Substitutions in a minibinder against an actinomycete STAS domain-containing protein

Target, a STAS domain-containing protein from Actinomycetes: MGTAPARGDAVGGPVGTIDLDAADPTTLVVSGEVDISVTQDVLHDLPQWGDVEQVDLTDTTFLDSSGMRLLVQVARLVAPRRVRVVGASGQPLHALEIFGADHVVDLVPGAPARERPTGT

Starting binder: GRPYAYDLGDRESMLFVPDEDDDAPVPEIVFAFRSDIRPDGTITVTLDGRTYTAPVEPDADEPPLDLSDPAVAAAFDREEDRLYAEYDRLR

A model of the two together, with the target as the first chain:
């Protein structure tokens, strides 16, 4: 009844993830739906992101205030360098505009603005 | 200024309550996990027995927050801490 959602059975759901790109650890890759359930889990990883130069939102489908807080925390971690936020489109871009994210990060217009990414 | 709100989607709304004294450095910020947009275009949120009502702004001429300002960022962080606590309570 209070059991966690199925493990191993629901691969590929809309669960958000945030992690460094293994091939380019200066890029923080954000995917899926990002809310407190995702951001809370990565707070202890934050000190490891001191070399981040950009955050890639290409595969992000939802972003809320907790995601914006995380971006602010990354921006503060790497200051005085600026962080680029790339690939945002749809609701995540709308949210970033509402939050005034360009005061804190460098928004680079999303390259795939015309078509939703499918992971292919 | 007057209170207003932004609807971030079905899962979250942000109510922005600027101080009437436009010299105040920190606006009041209230986040909620769901939106309830009424037919008159307003959102009502109840927190700690207080009710906040504001119109939903479809767009704004300027960003509602300057998160590069440490005082604004601190206010934002305090409201996020409240949301994290509420999330833990509701799980």
């Amino acid at each position: 009844m209070g059991t966690a959602p199925a493990r191993g059975d629901a691969v590929g759901g809309p669960v958000g993830t945030i992690d460094l790109d293994a091939a380019d650890p200066t890029t923080l890759v954000v995917s899926g739906e990002v809310d407190i359930s995702v951001t809370q889990d990565v707070l202890h990883d934050l000190p490891q992101w001191g070399d981040v130069e950009q955050v890639d939102l290409t595969d992000t489908t939802f972003l809320d205030s907790s995601g914006m807080r995380l971006l602010v925390q990354v921006a503060r971690l790497v200051a005085p360098r600026r962080v680029r936020v790339v690939g945002a489109s749809g609701q995540p871009l709308h949210a970033l505009e509402i939050f005034g994210a360009d005061h804190v990060v460098d928004l680079v217009p999303g390259a795939p603005a015309r078509e939703r990414p499918t992971g292919t | 200024g007057r209170p207003y709100a932004y609807d971030l989607g079905d899962r979250e709304s942000m109510l922005f309550v600027p101080d009437e004294d436009d010299d105040a450095p920190v606006p009041e910020i209230v986040f909620a996990f769901r939106s309830d947009i009424r037919p008159d275009g307003t959102i009502t949120v109840t927190l700690d027995g207080r009710t906040y009502t504001a119109p939903v702004e479809p767009d704004a001429d300027e960003p509602p927050l300057d998160l590069s300002d440490p005082a604004v960022a601190a206010a934002f962080d305090r409201e996020e801490d409240r949301l994290y606590a509420e999330y833990d309570r509701l799980r």

All structures and binding outcomes here come from computation, and none has been measured.

1. Were the binder to take on E12I, the predicted result would be weaker binding than the starting design, which remains the running best. Binder E12, on the second strand, lies against target D64 and S65 and hydrogen bonds to S65, including its backbone. The variant cannot be placed reliably on the target. Isoleucine removes a like charge near D64, but its side chain cannot hydrogen bond, which probably matters more.

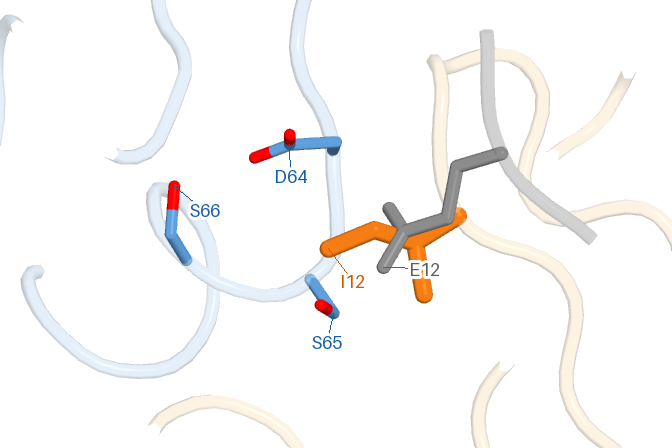
E12I overlaid on the earlier pose near target D64, S65 and S66, with the old side chain gray, the new one orange and target residues blue. Only one of the repeated predictions is pictured each time, with dashes for its possible hydrogen bonds; the text counts only contacts that most of the models share.

2. In the model, P64N/E80D appears to compromise binding, and it is dropped. Binder loop residue P64 rests on target I98, while helix residue E80 hydrogen bonds to target S65 and lies against R69. The variant's binding mode is uncertain. Asparagine is a polar partner for I98, and aspartate may be too short to reach S65, so either could be responsible.

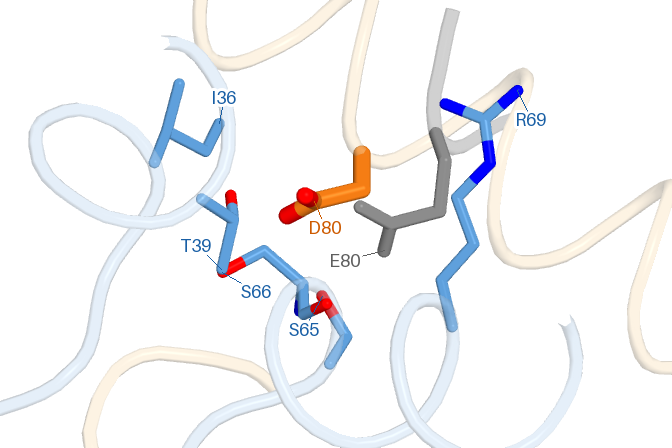
E80D overlaid on the earlier pose near target S65, S66 and R69.

3. Introducing L67M/L83M/Y87F sharply decreases predicted affinity, so the starting design stays. Binder L67, in a loop, touches target M68. On the binder's helix, L83 grazes target I36 and S65, and Y87 covers I36 and S37. No dependable complex emerges. Two more flexible side chains and a missing hydroxyl seem modest changes, but together they may spoil a close fit.

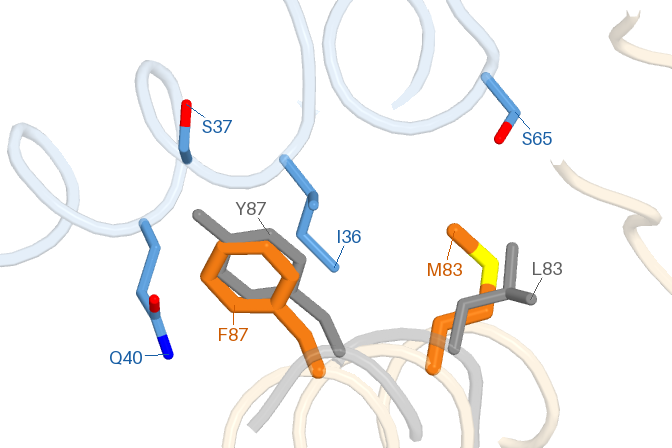
Y87F and L83M with target I36, S37, Q40 and S65.

4. For R11I/D88N, the predicted direction of binding is steeply downward, and the pair is discarded. Binder loop residue R11 forms salt bridges with target E33 and D35 and leans on F62, while helix residue D88 hydrogen bonds to target Q40. The model finds no convincing placement for the variant. Isoleucine cannot pair with acids, whereas asparagine can still hydrogen bond, making R11I the likelier cause, though it is not tested alone.

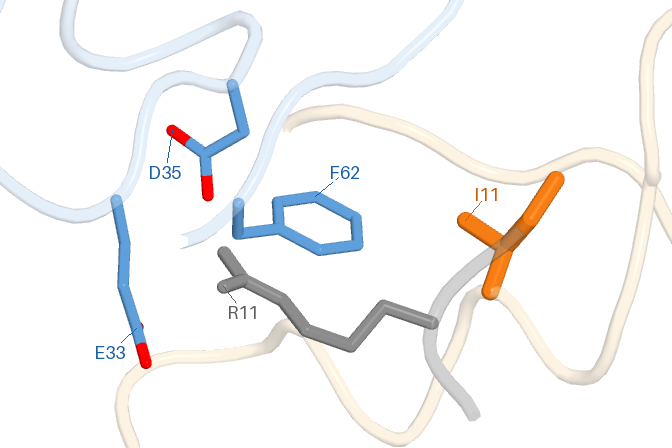
R11I overlaid on the earlier pose near target E33, D35 and F62.

5. Following D66E/D77V/D88E, the modelled complex is much less stable, and none of the three is kept. Binder loop residue D66 touches target H103, helix residue D77 forms a salt bridge with target R69, and D88 bonds to target Q40. The variant has no trustworthy pose. Valine gives up the charge that suits R69, and the longer glutamates may overshoot their partners.

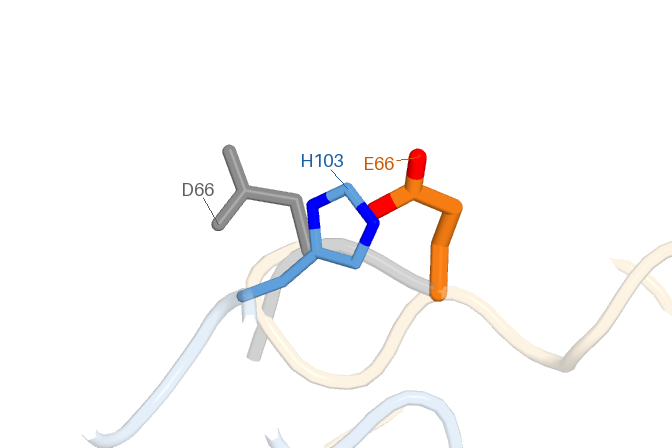
D66E beside target H103.

6. The F76M/E80D variant is predicted to bind far less tightly than the running best and is set aside. Binder F76 projects from the helix onto target S65, M68, R69 and F99, a turn away from E80. The variant's position on the target is unresolved. Methionine probably covers this patch less well than a flat ring. Both designs containing E80D lose ground, but neither isolates it.

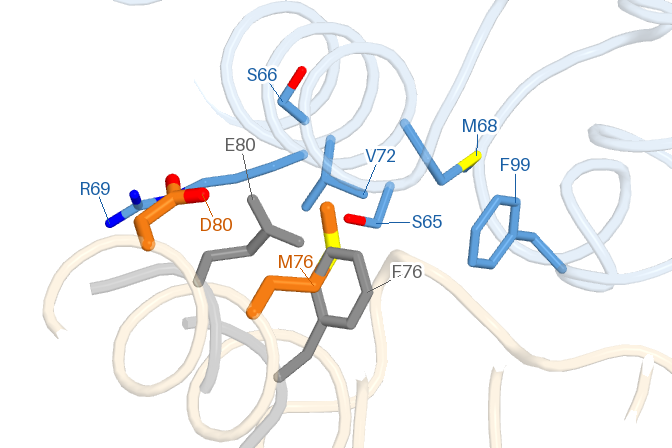
F76M and E80D overlaid on the earlier pose near target S65, M68, R69 and F99.

7. Were the binder to take on D10G/D22A, the result would be an improvement in predicted binding, and this design becomes the running best. Neither loop position holds a steady contact with the target before or after, so contacts do not explain the gain. Glycine might ease the turn leading into binder R11 and E12, or a smaller negative charge might help.

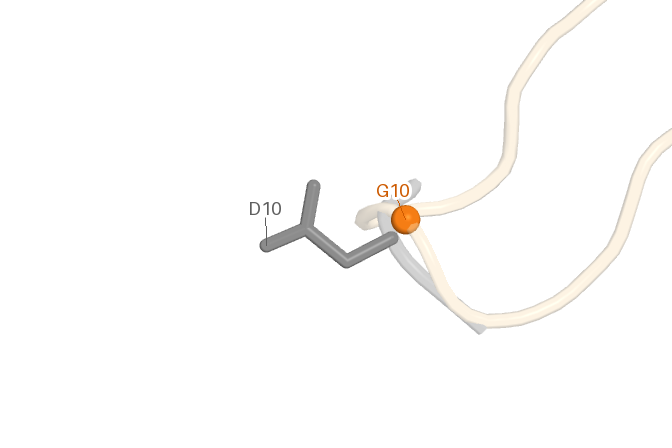
D10G, with no target residue near enough to draw.

8. By the calculation, R11L/D66H/Y84L appears to compromise binding severely, leaving the running best unchanged. Binder R11 had paired with target E33 and D35, and D66 had touched target H103. Helix residue Y84 had covered target I36, Q40 and S66 and hydrogen bonded to T39. The binder now adopts a different pose, in which none of the new residues makes a lasting contact. The leucines can supply neither salt bridges nor a hydroxyl, which may remove anchors for the original orientation.

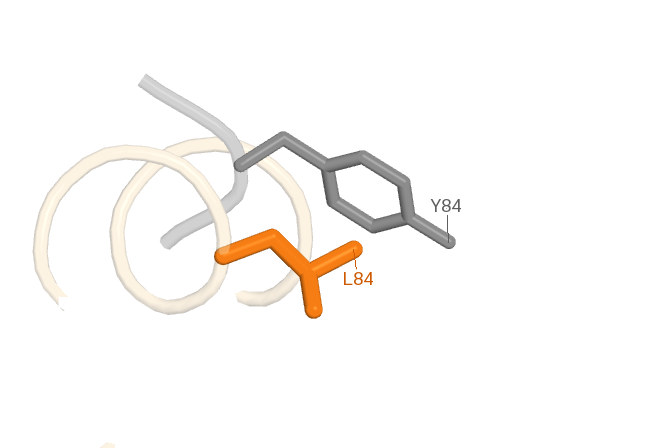
Y84L, with the old binder laid onto the new pose and no target residue near enough to draw.

9. Introducing S68N/F76K/Y84R greatly decreases computed affinity, and the design is dropped. Binder loop residue S68 touches target H103, while F76 and Y84 are the helix rings covering target M68 and F99, and I36 and Q40, respectively. No reliable pose is found. Flexible, positively charged side chains are likely poor replacements on these partly nonpolar surfaces, especially near target R69.

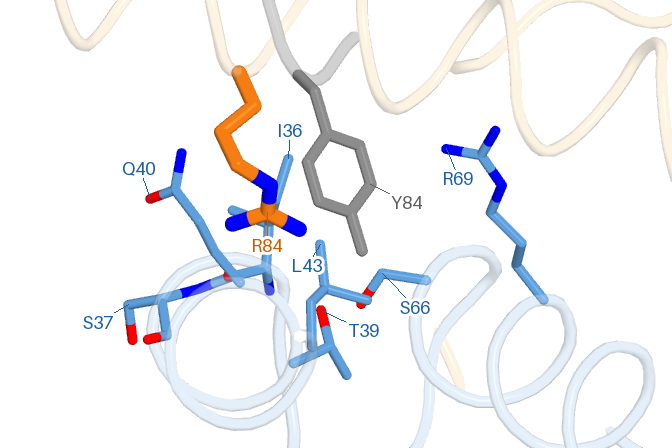
Y84R overlaid on the earlier pose near target I36, T39, Q40 and R69.

10. With D77S/Y87F, predicted binding moves sharply downward, and the pair is not carried forward. On the binder's helix, D77 pairs with target R69, and Y87 lies over target I36, S37 and Q40. The model cannot settle on a complex. Serine, like valine earlier, lacks the charge for a salt bridge. However, Y87F also appeared in an earlier large loss, so either substitution could be the cause.

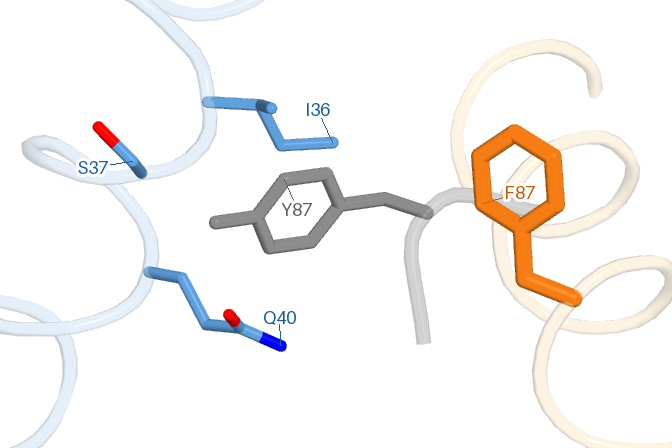
Y87F overlaid on the earlier pose near target I36, S37 and Q40.

11. Following S13A/P27Y/E79A, the complex is predicted to be more stable, and all three join the running best. These binder positions, on the second strand, third strand and helix, have no steady target contact in either design. Elsewhere, binder D7 gains a backbone hydrogen bond to target H94. Binder L8 leaves target D64 and recovers its starting contacts, a backbone hydrogen bond to Q91 and packing against I98. The substitutions may act indirectly by seating the first strand better.

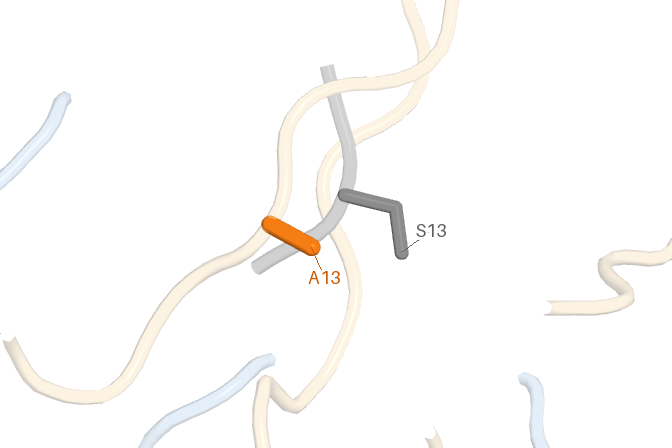
S13A, with no target residue near enough to draw.

12. Taken alone, E12K is expected to bind much less tightly than the running best, and it is discarded. Swapping this strand glutamate for lysine looks attractive because target D64 is close, yet the variant has no credible pose. As with isoleucine, the side chain can no longer accept hydrogen bonds from target S65. Those bonds apparently outweigh any benefit of an opposite charge.

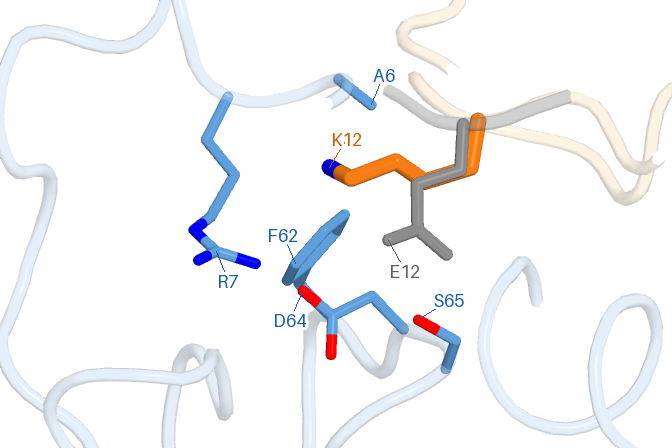
E12K overlaid on the earlier pose near target F62, D64 and S65.

13. Were the binder to take on V45A, modelled binding would improve, so this becomes the running best. Position 45, on the binder's fourth strand, makes no steady target contact as valine or alanine. Binder E80, however, gains a hydrogen bond to the backbone of target S66. The smaller side chain may let the helix settle slightly differently, although that link is only inferred.

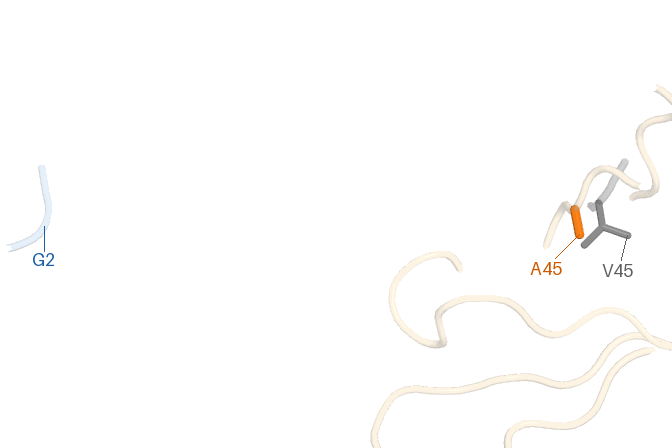
V45A with target G2.

14. In the model, F31R appears to compromise binding badly, and it is not kept. Binder F31, on the third strand, lies against target S65 and F99, whereas arginine only brushes target I36. Binder M14 gains contact with S65, but E12 stops packing against it, and binder P63 and P64 lose target G100 and I98. This single substitution suggests that a nonpolar ring here also helps hold neighboring contacts in place.

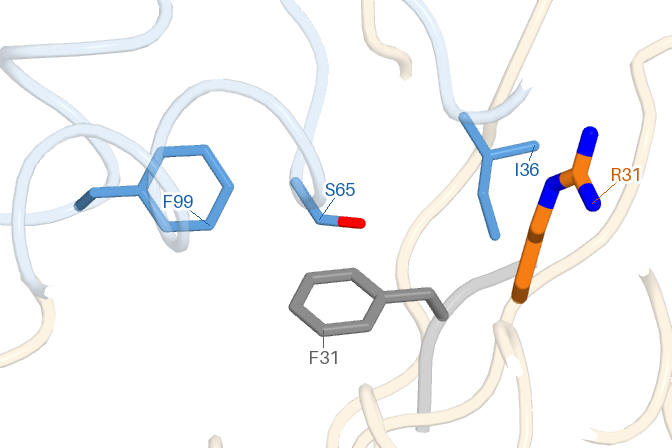
F31R with target I36, S65 and F99.

15. Introducing D59F/L65Q/A73S decreases predicted affinity, and the running best stands. Each substitution makes a new contact. In the binder's loop, F59 lies on target E97 and I98, where aspartate only grazed H94, and Q65 trades leucine's packing on target F99 for a backbone hydrogen bond to H103. Helix residue S73 hydrogen bonds to target R76, which alanine scarcely reached. Meanwhile binder P64 loses target I98, and E80 loses its bond to target S66. The new contacts apparently fail to repay those given up.

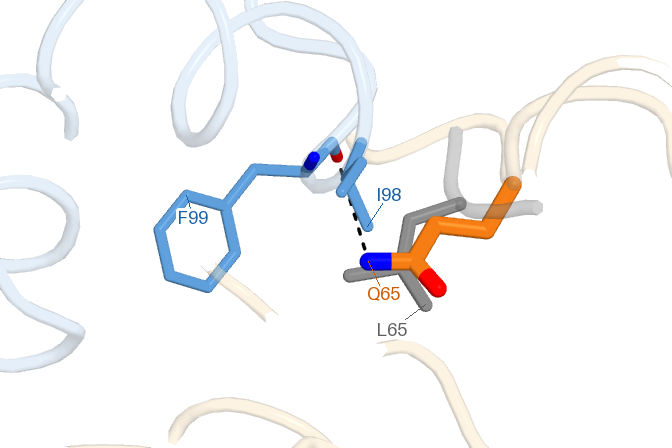
L65Q with target I98 and F99.

16. For L8F/D59T/Y87H, the computed direction of binding is downward, and the set is dropped. On the binder's first strand, F8 still covers target I98 and F99 but lacks the backbone hydrogen bond to Q91, perhaps because its bulk displaces the strand. T59 grazes target H94 as aspartate did. H87 keeps target I36 and S37 and hydrogen bonds to Q40, but binder E80 and Y84 both lose their contacts with target S66. Small shifts in strand and helix may add up.

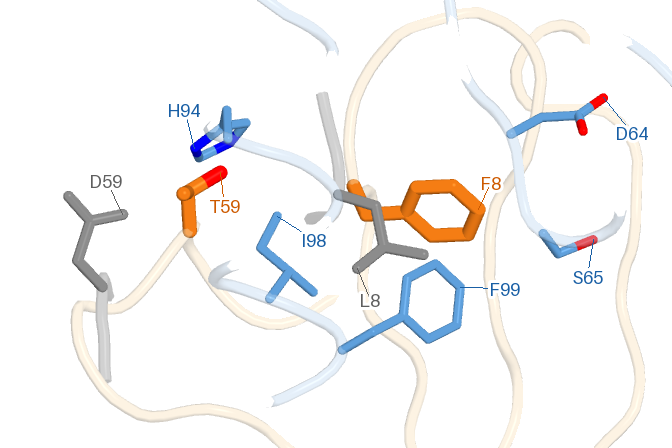
L8F and D59T with target H94, I98 and F99.

17. Following G10H/L67K, the predicted complex is far less stable, and neither substitution is kept. Binder G10 sits in a loop at the very edge of target F62 and Q91, and L67 rests on target M68. The variant cannot be positioned with confidence. Histidine may crowd a turn suited to glycine, and lysine puts a charge against a nonpolar partner.

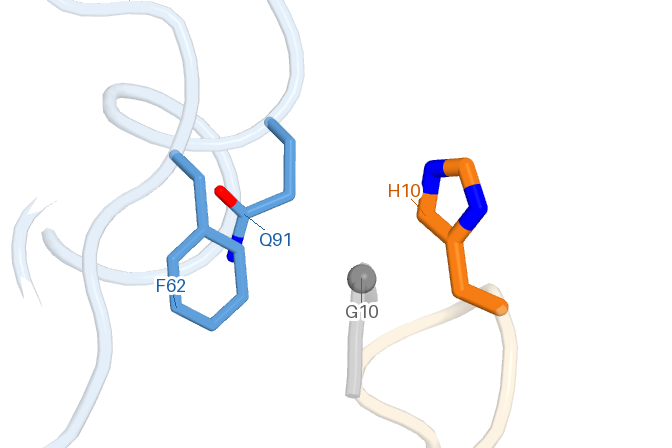
G10H overlaid on the earlier pose near target F62 and Q91.

18. The R11K/E12D variant is predicted to bind far less tightly than the running best and is discarded, although both charges are preserved. Binder K11 keeps arginine's salt bridge to target E33 and its contact with F62. Binder D12 loses glutamate's packing and its hydrogen bonds to target S65, yet remains near the like charge of D64. The contacts point to E12D, consistent with the other substitutions there: the site seems to need both a carboxylate and glutamate's reach.

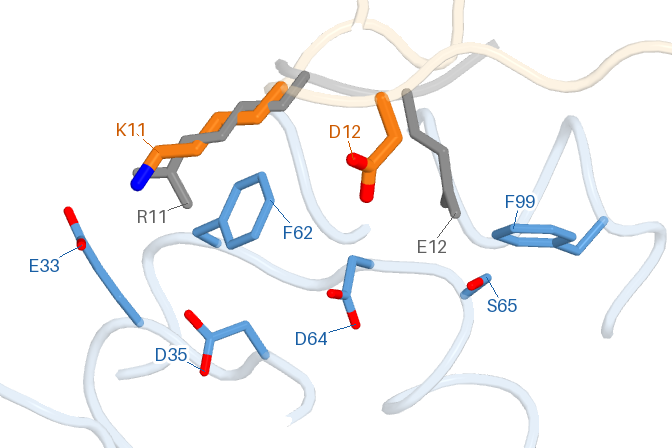
E12D and R11K with target E33, F62, D64 and S65.

The best design overall is design 13, which carries D10G/S13A/D22A/P27Y/V45A/E79A. It is predicted to bind far better than the start, with a confidently modelled interface. Its sequence: GRPYAYDLGGREAMLFVPDEDADAPVYEIVFAFRSDIRPDGTITATLDGRTYTAPVEPDADEPPLDLSDPAVAAAFDRAEDRLYAEYDRLR

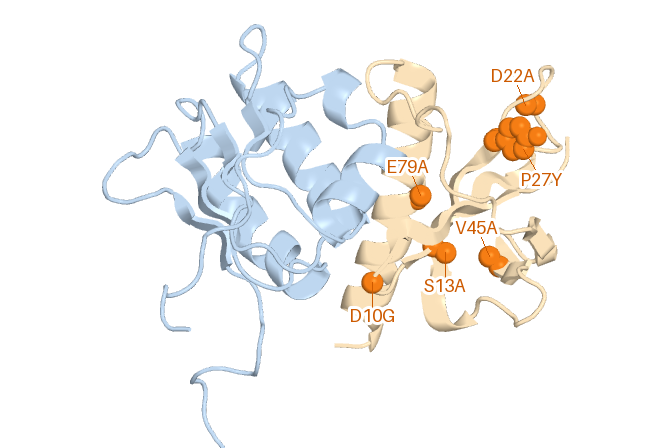
The final complex, with the target pale blue, the binder pale orange and side chains that differ from the start as orange spheres.

The predictions favor a binder that surrounds target S65 with well-placed polar groups and covers the nonpolar surface beside it. The clearest preferences, from single substitutions, are glutamate at binder position 12, hydrogen bonding to S65, and phenylalanine at 31, against S65 and F99. Binder Y6, L8, M14, P64, L65, L67 and F76 supply nonpolar cover for target M68, I98 and F99, while backbone hydrogen bonds tie the first strand to target Q91 and H94.

Combined substitutions, which are less conclusive, favor a positive charge at binder 11 for target E33, glutamate at 80 for S65 and S66, and aspartate at 77 for R69, which binder D81 also engages. They favor tyrosines at binder 84 and 87 over target I36 and Q40, and aspartates at 66 and 88 for target H103 and Q40.

The predictions argue against shortening the glutamates that reach target S65, putting charges on the nonpolar patch, or trading established packing for new peripheral contacts. Every predicted gain comes from positions without steady target contact, so the favored approach is to preserve the contacting side chains and vary the residues around and behind them.